# Tuning a nanobody against ferrous iron transport protein A

The target, ferrous iron transport protein A from a Clostridiales bacterium: MPLTLMKPGETHVIRRISGPPDLRQRLGELGFVSGSDVTVVGGLGGDLILLVKGSRIALGQGMARHIHV

The starting binder, a 124-residue nanobody: QVQLVESGGGSVQAGGSLRLSCAASGSIDSSYTMAWFRQAPGKGREGVAVISKTPTYADAVKGRFTISQDNAKNTLYLQMNSLKPEDTAMYYCAALRMIPLYGDIIYRIEEEYWGQGTQVTVSS

Backbone model:
Amino acid sequence: MPLTLMKPGETHVIRRISGPPDLRQRLGELGFVSGSDVTVVGGLGGDLILLVKGSRIALGQGMARHIHV
Amino acid sequence: QVQLVESGGGSVQAGGSLRLSCAASGSIDSSYTMAWFRQAPGKGREGVAVISKTPTYADAVKGRFTISQDNAKNTLYLQMNSLKPEDTAMYYCAALRMIPLYGDIIYRIEEEYWGQGTQVTVSS
């Protein structure tokens, strides 16, 4: 399911990343890769705050739809 | 280094209003994005409103809540109107230093500071 359907506080394992190649590369560099844990910390306006590999990352919801758990 | 203290919470009947304040002190400056979060019992903490160049809001509170800031007093406000029982939660002020990593789409949160929270209870 897309990451955007996760509830705050939930942790899931990333299954795949979709989208253009440069975006997938950027997300991978931040730890968004298959097999990594991701936790939704919460929303921030139109963005999601995520915890991945110990870093807190804010993403727009349109971008977060490319992360499948 | 940054201290945040919320106030203004309380109990109110549905349809009522409250104004929350967040006093910021310490080494706070314009590099921090100020926001309000809330957490209901047994639920995760969710963003309610953020102030940057333009205020943005969670869908559940649009049109009812207004975030504002008084830079001279280092104070963040949340005006909450038309309150509903589902707005019942602990409300937290946050100061977040967000570093852009890819355009205006991906940010790393470099620093985060949180207040202790102020309770808002809305009875039906």

Numbering is sequential along each chain, with no antibody scheme applied. The target site has a helical part, where hydrophobic L23, L30 and M63 lie near charged D22 and R26, and a strand part that includes L44, D47, I49 and R56 to L59.

The structures and outcomes here are computed rather than measured, so read every effect on binding as a prediction. The starting nanobody cannot be placed reliably on the target.

## 1. D104E

Should D104E be made in CDR3, predicted recognition of the target will stay about the same. The side chain lengthens but keeps its charge, and the binder's placement remains uncertain. We keep the starting design.

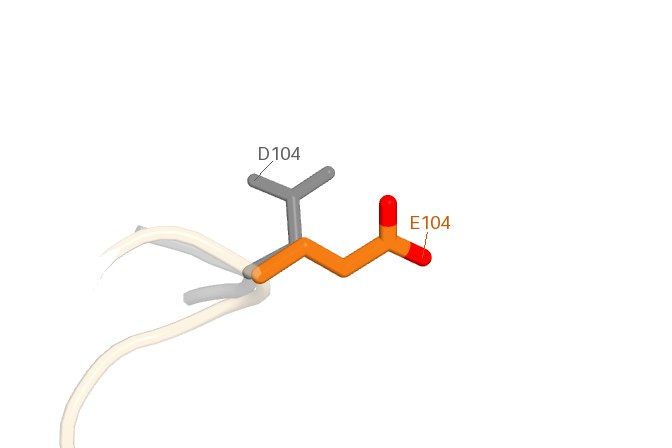
D104E, with no target residue near enough to draw; close-ups show old side chains in gray, new ones in orange and target residues in blue. In every panel, a dashed line is a polar contact in that particular model; only those that persist from model to model count as bonds in the text.

## 2. I105G+I109D+E112Q

Judged against the best design so far, the I105G+I109D+E112Q variant's predicted hold is looser. Losing two hydrophobic CDR3 side chains may matter, but there are no dependable contacts to compare.

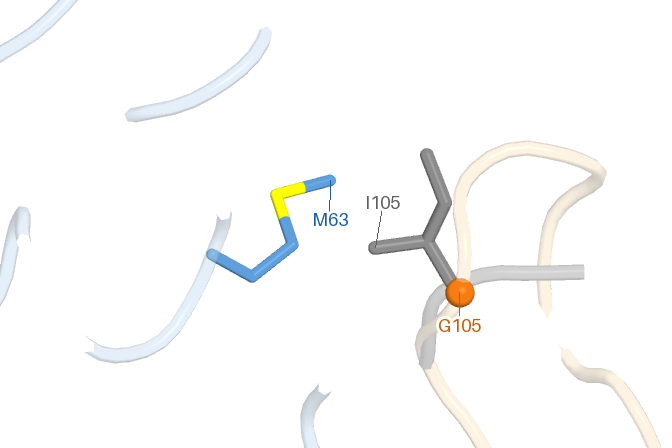
I105G with target M63.

## 3. R108I

When it comes to R108I, modeled binding stays roughly where it was. Trading a positive charge in CDR3 for a branched hydrocarbon does not settle the binder on the target, so we leave it aside.

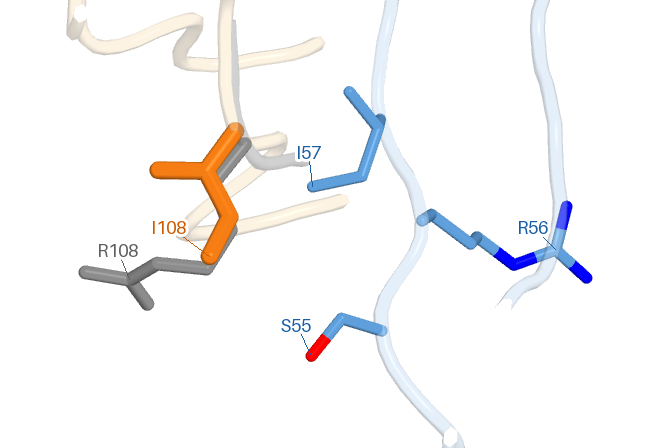
R108I with target S55, R56 and I57.

## 4. I109Y

I109Y is expected to leave the nanobody binding less tightly. An aromatic ring may be too bulky at this CDR3 position, although neither structure is reliable enough to show it.

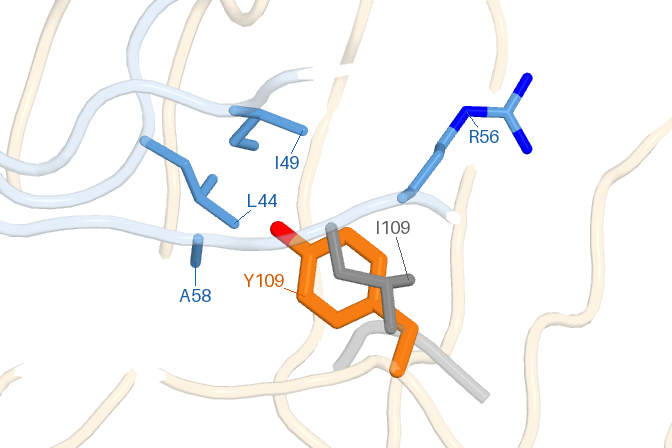
I109Y with target L44, I49, R56 and A58.

## 5. I106E

As a variant of the best design so far, I106E is a weaker predicted binder. Placement is still unresolved, so we can only infer that this CDR3 position prefers isoleucine's hydrocarbon to a charge.

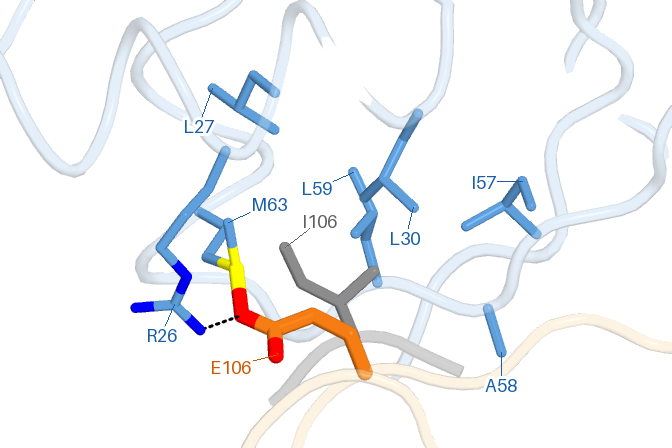
I106E with target residues including L30, L59 and M63.

## 6. I106Y

Should I106Y be made instead, computed recognition will deteriorate. No trustworthy contacts explain this, but with a ring and an acid both trailing isoleucine, shape may count alongside hydrophobicity. The starting design stands.

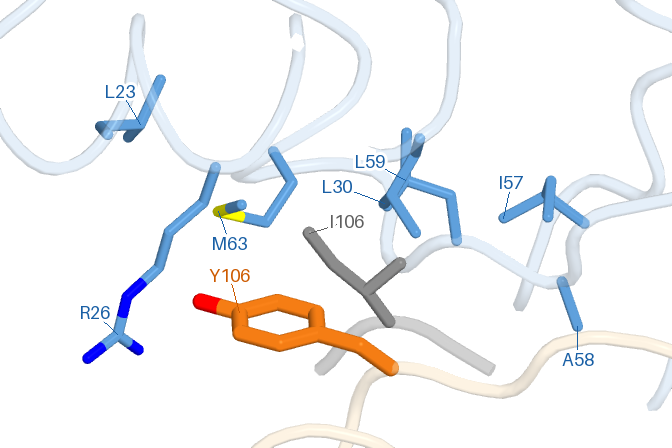
I106Y with target residues including L23, L30 and M63.

## 7. S52G+R97Y+R108I

Compared with the best design so far, S52G+R97Y+R108I has a far firmer predicted hold. The binder now takes a definite position, with I108 in CDR3 grazing target L30 and R56. Neither G52 in CDR2 nor Y97 in CDR3 contacts the target consistently.

These light contacts hardly explain the gain, and R108I alone changed little. Perhaps the substitutions together reshape the loops, or removing two arginines eases repulsion from target R26 and R56. We carry all three forward.

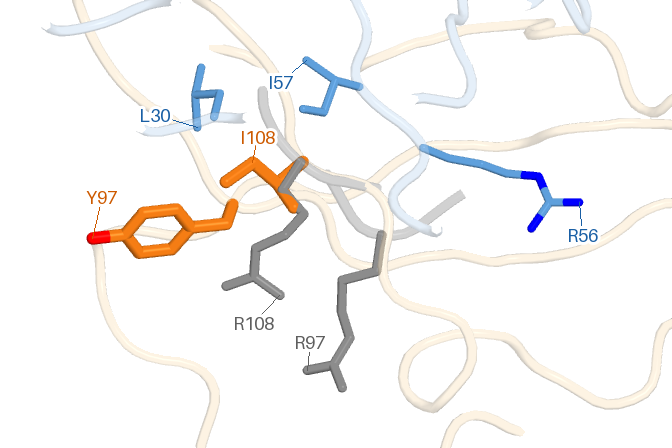
R108I and R97Y with target L30, R56 and I57.

## 8. I99S+Y107L+I108Y

With I99S+Y107L+I108Y, all in CDR3, predicted binding gets much worse. Beforehand, binder Y107 rests against target L44 and A58 and forms a backbone hydrogen bond with the latter, while binder I99 brushes target R26 and L30, and I108 brushes L30 and R56. Afterward, the binder has no clear placement. Losing the ring at 107 is one plausible cause, but no substitution is isolated.

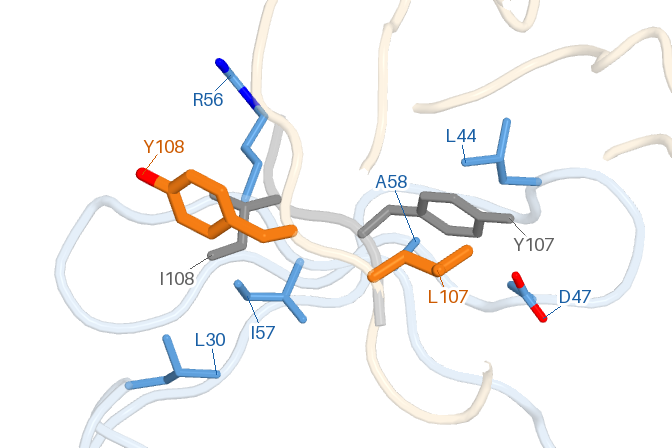
Y107L and I108Y with target residues including L30, L44, R56 and A58.

## 9. I105V+Y107P+I108V

I105V+Y107P+I108V is predicted to leave the nanobody binding far less tightly. Both CDR3 isoleucines make only glancing contacts, I105 with target D47 and A58. Proline is the more drastic change: it lacks tyrosine's aromatic ring and a backbone NH, and could disrupt pairing with target A58. That may be why the complex is no longer well defined.

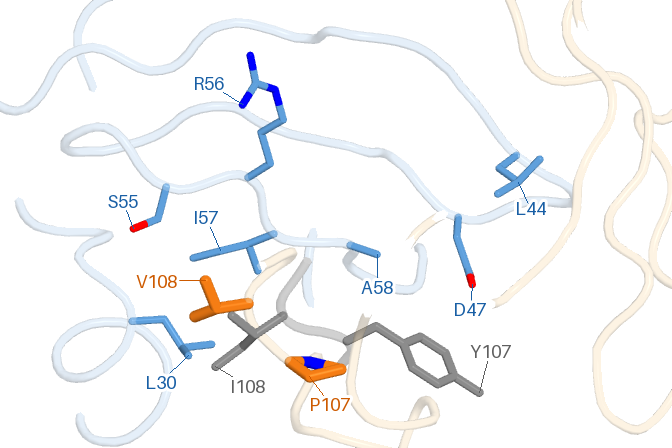
Y107P and I108V with target residues including L44, R56 and A58.

## 10. Y57S+Y102H+D104E

As a variant of the best design so far, Y57S+Y102H+D104E is a stronger predicted binder. In CDR2, position 57 still just reaches target G45. In CDR3, H102 does what tyrosine did, lying against target P20, D22 and L23 and hydrogen bonding to D22.

Where D104 skimmed target G60 and M63, the longer E104 packs against G62 and M63. Binder L101 and I106 gain packing on target L23 and M63 respectively, while binder V50 loses it on target L44. The closer fit to the helices may explain the gain, though D104E alone did little for the starting design. We keep all three.

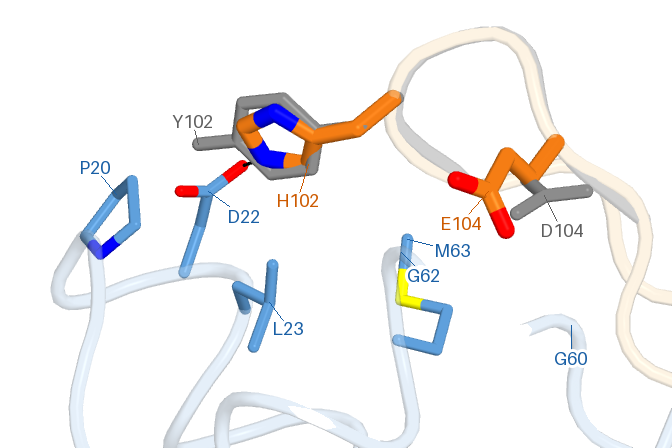
Y102H and D104E with target residues including D22, L23, G62 and M63.

## 11. L96W+I105Y+I106W

Should L96W+I105Y+I106W be made in CDR3, modeled recognition will deteriorate sharply. Binder L96 and I105 start at the fringe, near target L44 and D47 respectively, whereas I106 nestles among target L30, L59 and M63. With three large rings installed, no reliable arrangement emerges. Crowding at 106 would fit the earlier tyrosine result.

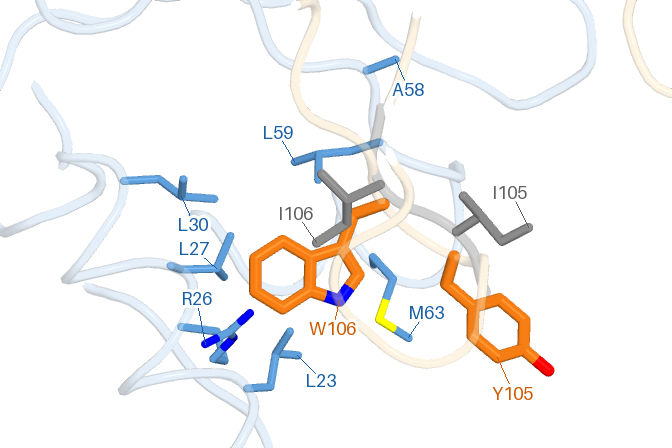
I106W and I105Y with target residues including L30, A58, L59 and M63.

## 12. I99V+H102Y+E104D

Judged against the best design so far, the computed hold of I99V+H102Y+E104D is looser. In CDR3, I99 packs against target R26 and L30, but the smaller valine only grazes R26. D104 retains just a light touch on target M63, and binder L101 loses its packing on target L23. Y102 keeps histidine's contacts, so the two shortened side chains are the likelier causes.

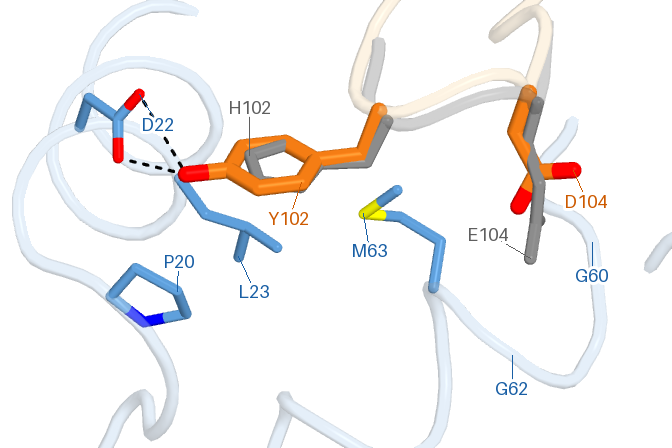
H102Y and E104D with target residues including P20, D22, L23 and M63.

## 13. I109V

When it comes to I109V, predicted binding stays about level. Valine gives up packing with target I49 but retains both packing and the backbone hydrogen bond with target R56, which seems sufficient at this CDR3 position. We stay with isoleucine.

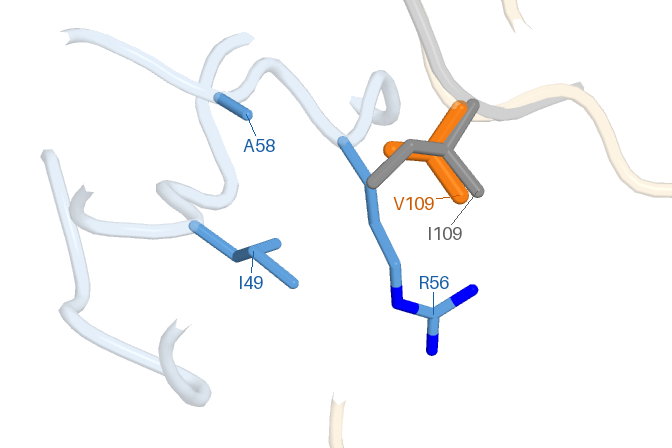
I109V with target I49, R56 and A58.

## 14. A58H

A58H, in the binder's CDR2, is expected to leave it binding more tightly. Alanine lightly touches target G45, whereas histidine has no lasting target contact. Nearby, however, binder V50 regains its packing on target L44, and binder K53 forms a salt bridge with target D47. The benefit appears indirect, perhaps through a shift of CDR2. We carry A58H forward.

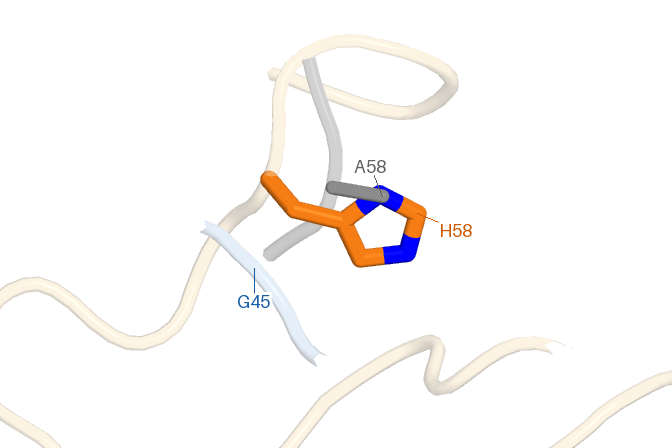
Binder A58H with target G45.

## 15. I99L+I106L+Y107S

As a variant of the best design so far, I99L+I106L+Y107S is a much weaker predicted binder. Both CDR3 isoleucines press on the helical patch around target L30, and leucine keeps their hydrophobicity but moves the branch point. Serine removes the ring lying against target A58. Any of these could explain why the binder loses its defined position.

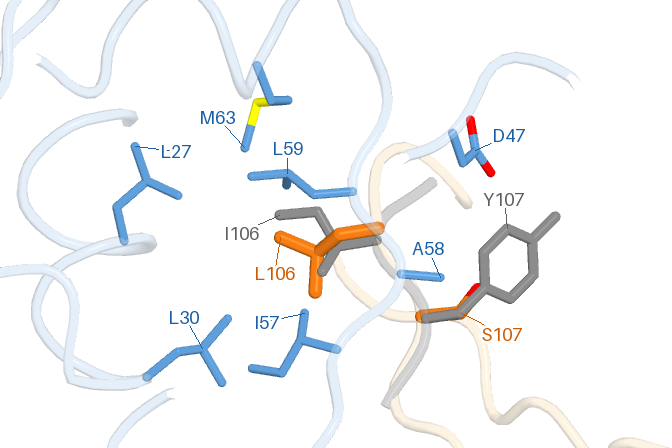
I106L and Y107S with target residues including L30, A58, L59 and M63.

## 16. I99T+L101V+I106R

Should I99T+L101V+I106R be made, predicted recognition will deteriorate greatly. The original CDR3 residues together cover target L23, R26, L30, L59 and M63, while the variant cannot be placed with confidence. Threonine adds polarity, valine shortens the reach, and arginine brings charge to a largely hydrophobic patch, all plausible costs.

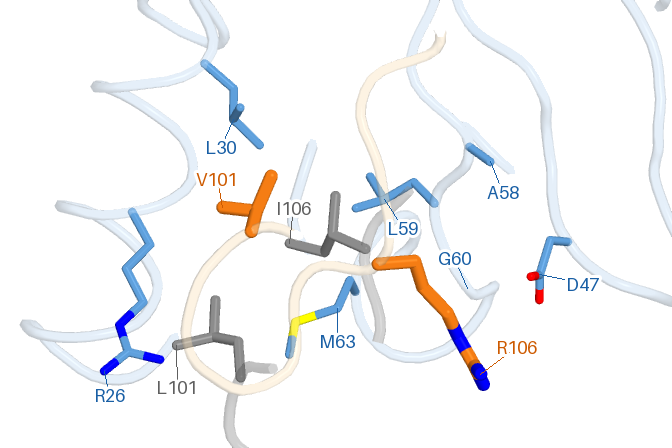
I106R and L101V with target residues including R26, L30, L59 and M63.

## What this target wants

The best design overall is variant 14, carrying S52G+Y57S+A58H+R97Y+Y102H+D104E+R108I. It is predicted to bind far better than the start, with moderate confidence in the modeled interface.

Its sequence: QVQLVESGGGSVQAGGSLRLSCAASGSIDSSYTMAWFRQAPGKGREGVAVIGKTPTSHDAVKGRFTISQDNAKNTLYLQMNSLKPEDTAMYYCAALYMIPLHGEIIYIIEEEYWGQGTQVTVSS

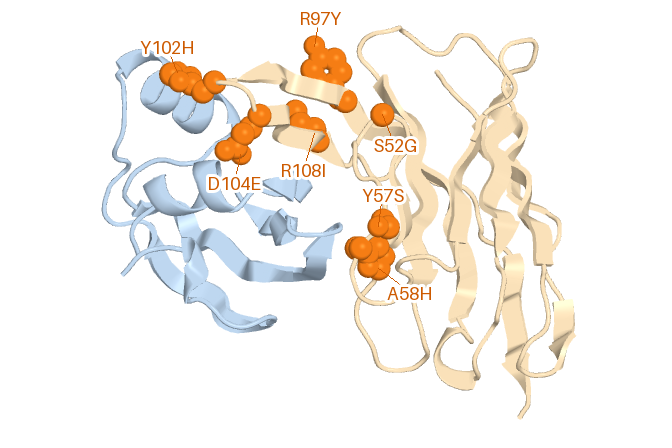
The final complex, with the target in pale blue, the binder in pale orange and side chains that differ from the start as orange spheres.

The predictions favor a CDR3 that spans both parts of the site. Against the helices, they favor aliphatic I99, L101 and I106 over target L23, R26, L30 and M63, a ring at 102 that can hydrogen bond to target D22, and glutamate's reach at 104.

Along the strand, binder Y107 and I109 pair their backbones with target A58 and R56. Tyrosine is favored at 107, while isoleucine or valine serves at 109. Salt bridges join binder E111 to target R56 and binder K53 to target D47. Hydrophobic binder residues F37 and V50 meet target L44, and binder G47 makes a backbone hydrogen bond with target G43.

The predictions argue against aromatic bulk at 106 or 109 and against charge at 106. Shortening 99, 101 or 104 and replacing Y107 also look unfavorable, although that evidence comes only from combined substitutions.